A leucine ended the target sequence, at the tip of a loop that the starting antibody Fv held between its VH and VL domains. The target was the protein component of ribonuclease P, and the site combined this tail with a neighbouring helix. Every structure and every effect on binding described here was computed by a predictive model, not measured.

Target: MNKQYRVKRNEDIEAILKKKDSYSNKYFVVYKKENHEANNFRYAISVGKKIGNAVIRNKVKRQLRSAIDSILLPTSKMDVFVVAKKSILDISYAEMVKQLIYMFNKLNIENKGAKL

Starting Fv: VH: EVQLQESGPSLVKPSQTLSLTCSVTGDSITSGYWSWIRKFPGNKLEYMGYINYGGSTYYHPSLKSRISITRDTSKNQYYLQLNSVTTEDTATYYCASLTRDVWGAGTTVTVSS VL: DIVLTQSPATLSVTPGDSVSLSCRASQSLNVFFHWYQQKSHESPRLLIKYIDDRESGIPSRFSGSGSGTDFTLSINSVETEDFGMYFCQQTKNFPFTFGGGTKLEIK

The predicted pose of the binder on its target:
């Protein structure tokens, strides 16, 4: 994934959370905030210590980044924050991609899966 | 629920413009993605293009010089224009919101002199 | 453009037979692969999305499988209402494309 799509600053993550525009399922919580100042889609992920040890968490982070990268639309003006839940360990990468499409659709986040 | 219905002429002469209307009920066209798809004689399907919730359009590259998809949000309708038609544009035209799995009934358009 | 090649072009079967329809893509599709059915004088309808997710209201005798470039629609014990055209679709890259179709007909 190109790092230009990453939200890095804590202030930016807090702004997404304060918007309180979110949806949760068994596998993750997705927060969004429309960002008219940015010219591209941006995202951050959180994989907490409850998920597992550092090896497990790094694997989940890598999978989530790849999954989001596979569905994002670069020109969308949206900031998104994805928080993993422990049940994410119970699904395959393909299922993770499908669940993210479902969540993005629920939140009206433009993505490749919204366009059949 | 959500319903789509195509309307327009069934016969168009070569070199003219094909114009079709999709009337949408049960949902707003300012939400989601709204497509035009056609089926040629011989059962070949072509995804012609779509208009998204914000009014941005995306067209099949082979049609880009001739196609226009527009909308009127106050009427909850979106439109297809295909310029400079030939007999090879003879097809059944569908409007669709595929994420919702909703298709219009289709309208057969014949291009003939 | 991503090319989808469906085979066979026609399947002639007796109700009760089980069949498999094949679709091959010119490049890997991740999960962005779907199956549609179109019966005579009807609009297409979505059967299966994202390789193997059966759409609501679609009978359990329909199932999808595959990965990468090779995908299969299986119909277990064909019923008379299943005869018609079947199309695969990719939505990985625009323009989205359909396969050429498989006609399922009564023998």
């Amino acid at each position: 994934m190109n790092k230009q799509y990453r939200v890095k600053r804590n202030e930016d993550i807090e702004a997404i959370l304060k918007k309180k525009d979110s949806y949760s399922n068994k596998y993750f919580v997705v927060y969004k905030k429309e960002n008219h100042e940015a010219n591209n889609f941006r995202y951050a992920i959180s994989v907490g210590k409850k998920i597992g040890n550092a090896v497990i968490r790094n694997k989940v982070k890598r999978q989530l980044r790849s999954a989001i990268d596979s569905i994002l639309l670069p020109t969308s003006k949206m900031d998104v924050f994805v928080v993993a839940k422990k049940s994410i360990l119970d699904i395959s990468y393909a299922e993770m991609v499908k669940q993210l499409i479902y969540m993005f659709n629920k939140l009206n986040i433009e993505n490749k899966g919204a366009k059949l | 629920e959500v319903q789509l219905q195509e309307s327009g002429p069934s016969l168009v002469k070569p070199s003219q413009t094909l114009s079709l209307t999709c009337s949408v009920t049960g949902d707003s066209i300012t939400s989601g993605y709204w497509s035009w798809i056609r089926k040629f004689p011989g059962n070949k399907l072509e995804y012609m293009g779509y208009i998204n919730y914000g009014g941005s359009t995306y067209y099949h590259p082979s049609l880009k010089s001739r196609i226009s998809i527009t909308r009127d949000t106050s009427k909850n309708q979106y439109y297809l224009q295909l310029n400079s038609v030939t007999t090879e544009d003879t097809a059944t035209y569908y409007c669709a919101s595929l994420t919702r799995d909703v298709w219009g009934a289709g309208t057969t358009v014949t291009v003939s002199s | 453009d991503i090319v989808l090649t469906q085979s066979p072009a026609t399947l002639s079967v007796t109700p009760g037979d089980s069949v498999s329809l094949s679709c091959r893509a010119s490049q890997s599709l991740n999960v962005f692969f779907h199956w549609y059915q179109q019966k005579s004088h009807e609009s297409p309808r979505l059967l299966i999305k994202y390789i193997d997710d059966r759409e609501s209201g679609i009978p359990s005798r329909f199932s999808g499988s595959g990965s990468g470039t090779d995908f299969t629609l299986s119909i277990n014990s064909v019923e008379t209402e299943d005869f018609g055209m079947y199309f695969c679709q990719q939505t990985k890259n625009f323009p989205f494309t359909f396969g050429g179709g498989t006609k399922l007909e009564i023998k």

Numbering runs sequentially along each chain, not by an antibody scheme. Binder residues carry the prefix VH or VL, and unprefixed residues belong to the target. Each variant was compared with the baseline, the best design up to that point.

The first variant combined VH Y50→I with VL Y50→L. The VH tyrosine had hydrogen-bonded to K115, while the VL tyrosine lay against K98 and I101 and bonded to the G113 backbone. Introduced into this binder, the pair was predicted to be neutral and was not kept. The pose shifted and VH I50 lost steady contact, but VL L50 still met K98 and I101. A new bond from the VL K92 backbone to K112 may have offset the losses.

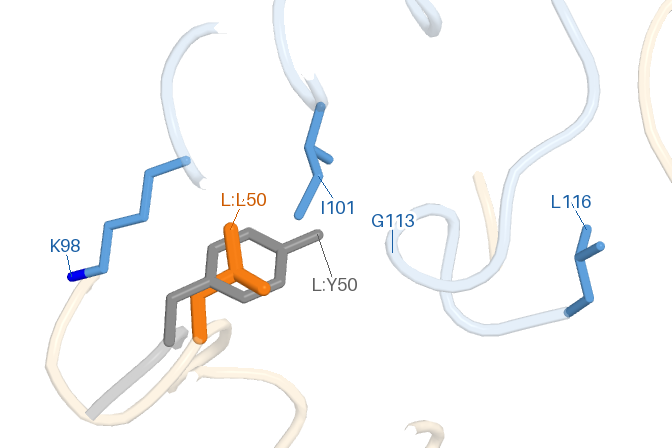
VL Y50→L, with the old side chain gray, the new one orange, and target K98, I101, G113 and L116 blue. Each close-up shows one of several predicted models, with close polar atoms joined by dashes; a bond that most other predictions lack is treated as absent in the text.

VH Y33→K and VH L98→R replaced a ring resting on A114 and K115 and a leucine touching L116. Together they were likely a setback. The lysine formed a salt bridge with E110 and the arginine bonded to the tail's backbone, but these polar gains may not have repaid the cost of burying two charges.

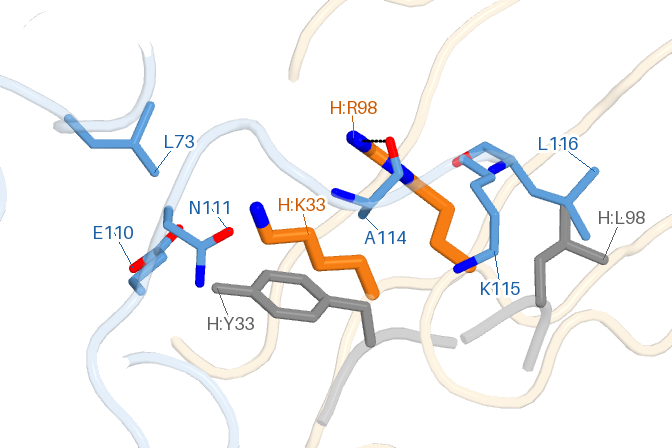
VH Y33→K and VH L98→R near target E110, A114, K115 and L116.

VH Y33→H altered the same ring, alongside VL V31→F, where valine had touched A94, V97 and K98 on the helix. This form was predicted to grip far less tightly. No reliable pose emerged, so contacts could not explain the loss.

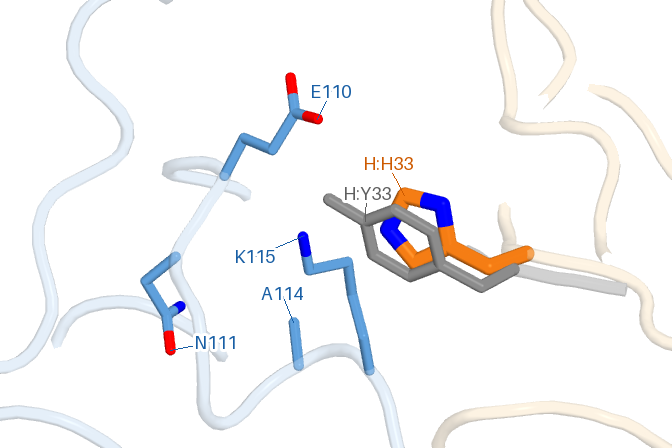
VH Y33→H, laid onto the earlier pose, near target E110, N111, A114 and K115.

VL V31→F was then paired with VL F96→Q, which removed a ring lying against K115 and L116. In this binder, the pair was a large predicted setback, again without a dependable pose. The recurrence suggested that phenylalanine crowded the helix, although it was never tested alone.

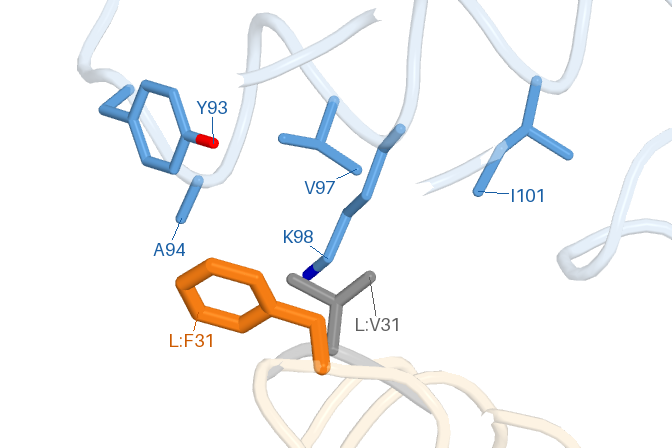
VL V31→F near target A94, V97 and K98.

VH N52→F replaced an asparagine that only grazed E110, and VL D52→N removed a salt bridge to K98. The combination was likely an improvement and became the baseline. In a shifted pose, the phenylalanine covered N108 and E110, while VL N52 hydrogen-bonded to K98. New bonds joined VH G32 to N108, VH Y33 to the N111 backbone and VH Y50 to E110, suggesting a closer fit along the tail.

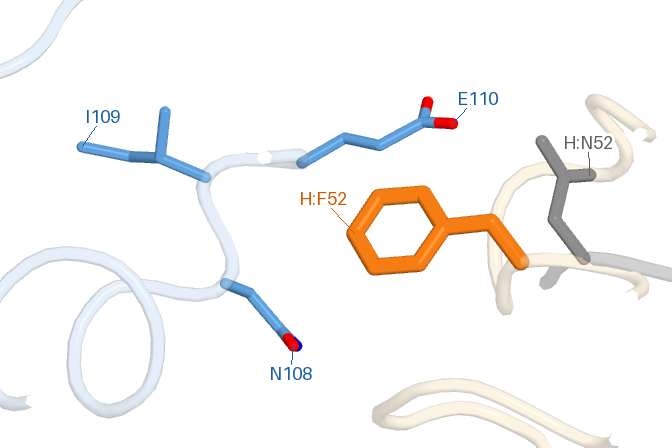
VH N52→F near target N108, I109 and E110.

VH F52→N, alone, took that ring off N108 and E110. The reverted form was predicted to hold the target less tightly. Asparagine scarcely reached E110, and neighbouring bonds to N108, E110 and N111 disappeared. The ring therefore appeared to supply both its own packing and support for nearby contacts.

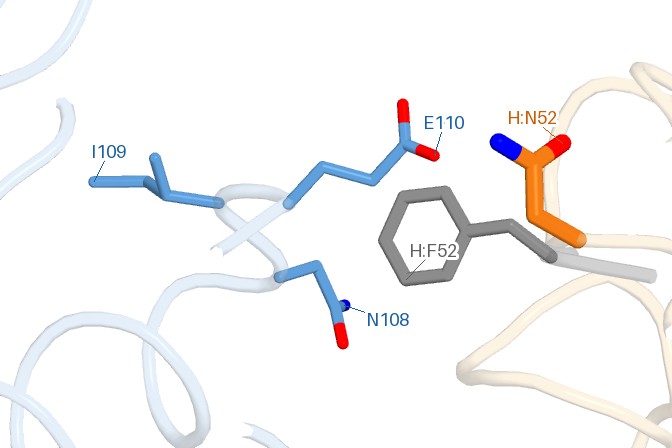
VH F52→N near target N108, I109 and E110.

VH D101→K and VL D53→S removed two aspartates, the first without steady contact and the second salt-bridged to K98. Introduced together, they were a computed setback. Serine kept a hydrogen bond to K98, and the lysine found no partner. Losing negative charge probably suited this lysine-rich site poorly.

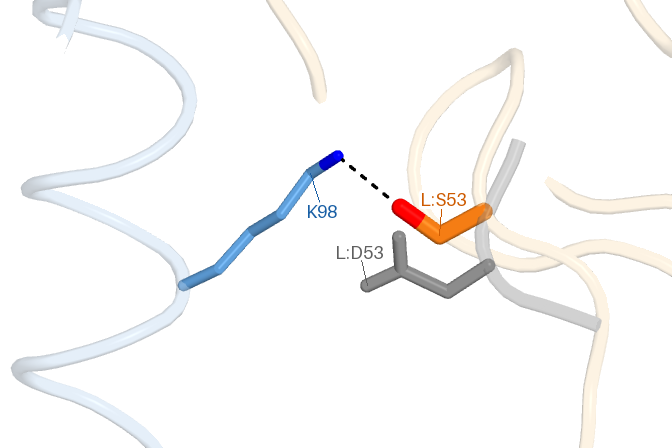
VL D53→S beside target K98.

VL V31→D and VL F32→T changed the valine on A94, V97 and K98 and a ring touching S70, I71, V97 and G113. The pair was likely a severe setback. No trustworthy pose remained to inspect, though polar replacements plausibly matched this largely nonpolar patch badly.

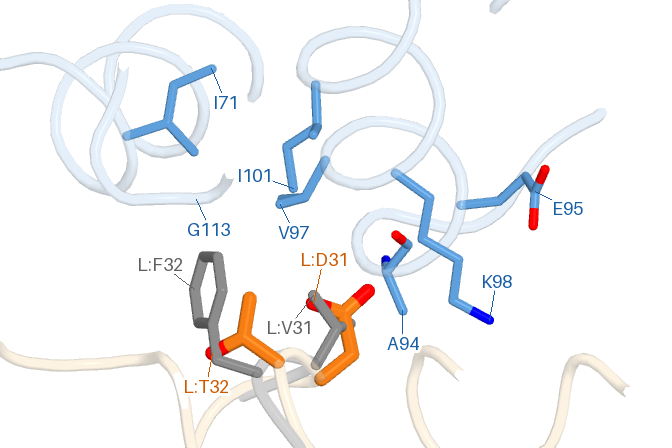
VL V31→D and VL F32→T, laid onto the earlier pose, near target I71, A94, V97 and K98.

VH F52→N again withdrew the ring from N108 and E110, now with VH T99→S at a residue whose backbone bonded to that of K115. This form was expected to bind less tightly. Serine preserved the backbone bond, while bonds to N108 and N111 vanished as before, pointing to the missing ring.

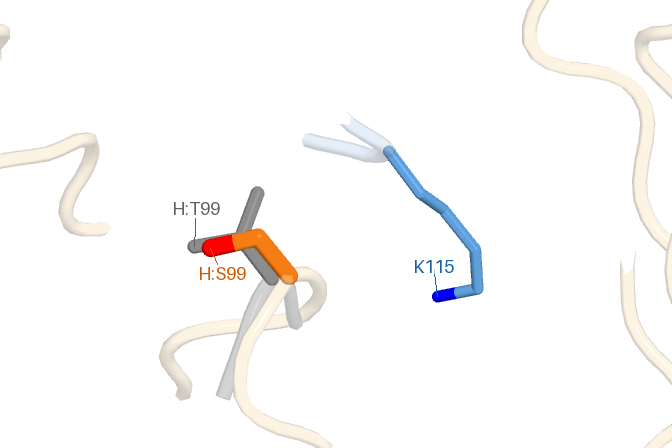
VH T99→S beside target K115, with the old binder laid onto the new pose.

VH Y33→H was next made alone, where tyrosine now touched E110, A114 and L116 and bonded to the N111 backbone. In this binder, it was a large predicted setback and left no credible pose. The smaller, more polar histidine presumably could not reproduce tyrosine's reach and packing surface.

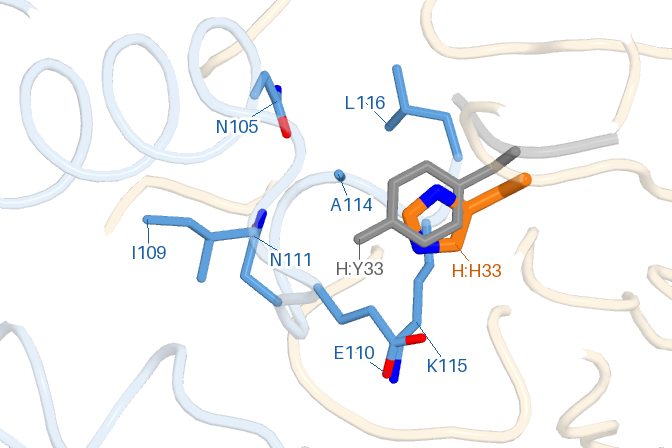
VH Y33→H near target E110, N111, A114 and L116.

VH S35→G removed a serine that brushed L116, and VL K49→R changed a framework lysine lying against K115. The pair was likely a setback. Neither new residue made steady contact. Although VL Q89 gained a hold on L116, VL H34 left K115 and VL F94 left L73 and K112, losses that may have outweighed the gain.

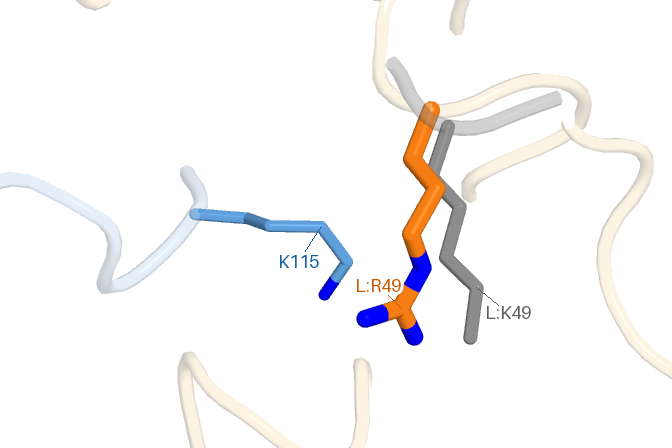
VL K49→R beside target K115.

VL F96→P exchanged an aromatic ring in contact with L116 for proline. The proline form was predicted to grip more tightly and became the baseline. It still touched L116, while VL Y36 gained a hydrogen bond to K115 and VL Y50 gained one to that residue's backbone. The compact ring may have let the tail settle more favorably.

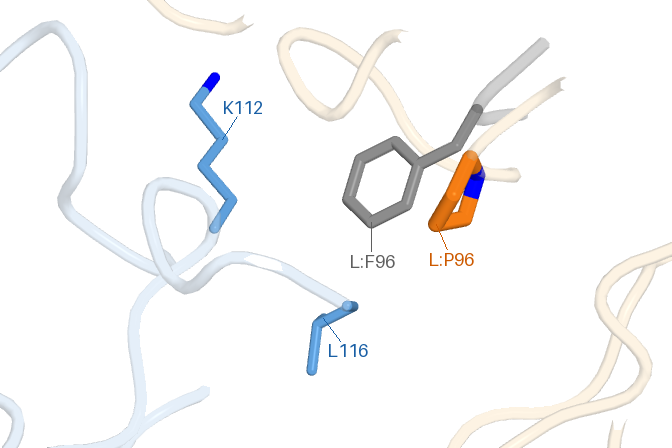
VL F96→P near target K112 and L116.

VH T99→E replaced the threonine whose backbone paired with that of K115. Introduced here, it was a modelled setback. Glutamate merely skimmed A114 and L116, and the backbone pairing disappeared with both newly gained K115 bonds. The longer, charged side chain probably unseated the tail.

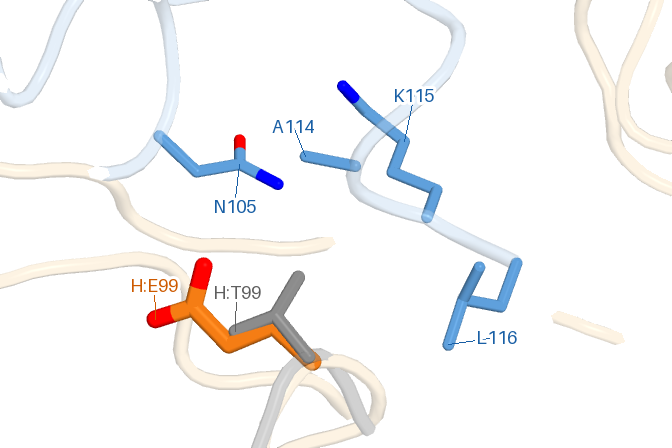
VH T99→E near target A114, K115 and L116.

VH Y33→N removed the ring spanning E110, A114 and L116, while VH L98→V shortened a residue that touched L116 and bonded through its backbone to K115. This was likely a major setback. Valine still met K115 and L116, but asparagine hardly reached A114, and nearby bonds to N108 and E110 were lost. Given the histidine result, the missing tyrosine was the likelier cause.

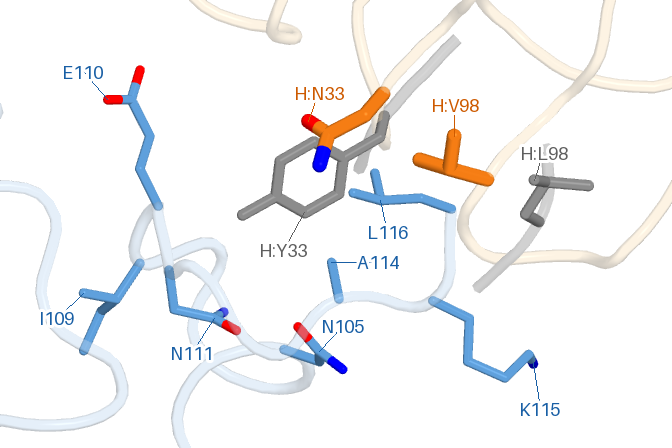
VH Y33→N and VH L98→V near target E110, A114, K115 and L116.

VH G32→K changed a glycine whose backbone bonded to N108, and VL F32→N removed a ring from I71, V97, I101 and G113. This form was predicted to grip about as tightly and was not kept. Lysine retained the N108 bond and added one to the N105 backbone, while asparagine touched only G113. Gain and loss may have cancelled.

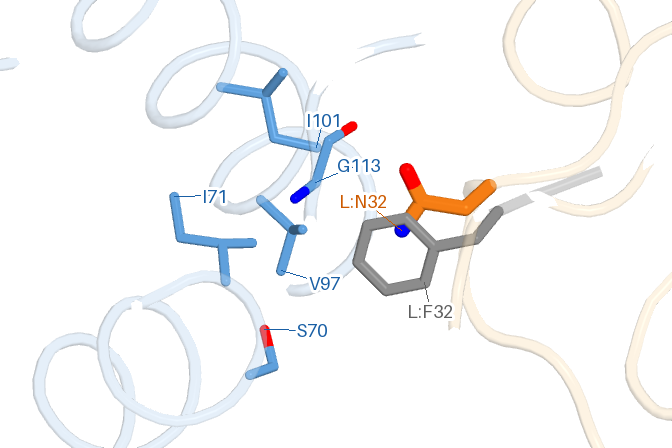
VL F32→N near target I71, V97, I101 and G113.

VH Y58→R replaced a tyrosine without steady contact, and VH L98→N changed the leucine beside K115 and L116. Introduced together, they were a predicted improvement and were carried forward. Arginine reached L73 and asparagine lay against K115 and L116. VH Y33 gained a bond to N111 and VH F52 reached I109, although VH T99 lost its backbone pairing. Broader contact may explain the gain, which neither substitution could claim alone.

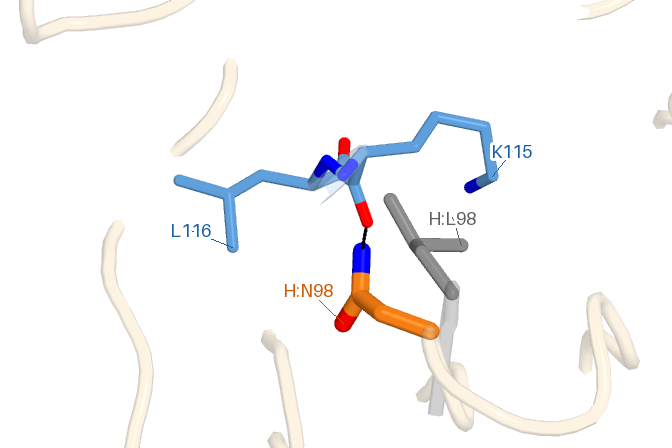
VH L98→N near target K115 and L116.

VH R58→D reversed the charge of the residue touching L73. It was likely a setback. Aspartate made no lasting contact, and although backbone bonds to K115 returned, the salt bridge from VH D101 to K115 was lost. The short acid probably could not reach L73 and may have been repelled by E110.

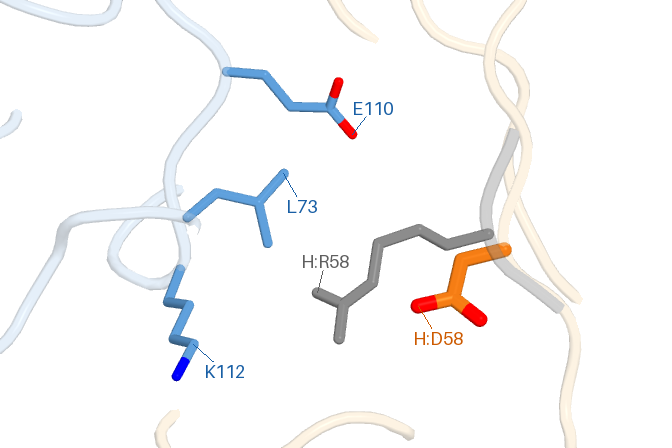
VH R58→D near target L73, E110 and K112.

The best design thus carried VH N52→F, VH Y58→R, VH L98→N, VL D52→N and VL F96→P, and was predicted, with a confidently modelled interface, to bind far better than the start.

Final Fv: VH: EVQLQESGPSLVKPSQTLSLTCSVTGDSITSGYWSWIRKFPGNKLEYMGYIFYGGSTRYHPSLKSRISITRDTSKNQYYLQLNSVTTEDTATYYCASNTRDVWGAGTTVTVSS VL: DIVLTQSPATLSVTPGDSVSLSCRASQSLNVFFHWYQQKSHESPRLLIKYINDRESGIPSRFSGSGSGTDFTLSINSVETEDFGMYFCQQTKNFPPTFGGGTKLEIK

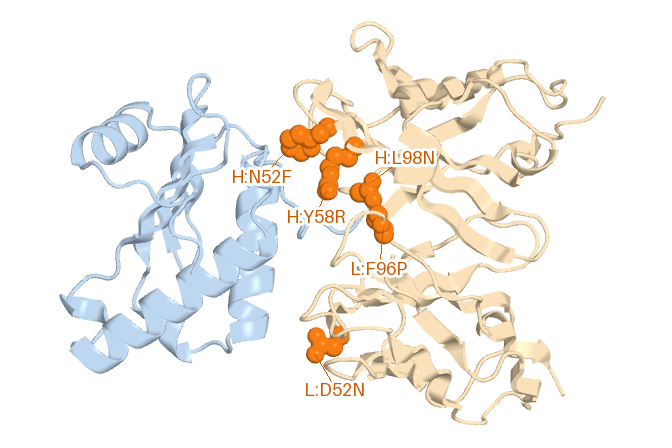
The final complex, with the target pale blue, the binder pale orange and side chains differing from the start as orange spheres.

The predictions favored a binder that enclosed the tail from N108 to L116. The clearest requirements were tyrosine at VH 33, combining packing with hydrogen bonds to N111, and phenylalanine at VH 52, covering N108 to E110. Beside L116, proline at VL 96 did better than phenylalanine. With less certainty, they favored arginine at VH 58 together with asparagine at VH 98, a small nonpolar residue at VL 31 against the helix, and aspartates at VL 53 and VH 101 facing K98 and K115. VH 50, VL 50 and VL 32 each tolerated change in one pairing. The predictions argued against replacing either aromatic at VH 33 or VH 52, against acids at VH 58 or VH 99 and, on paired evidence only, against bulk or charge at VL 31.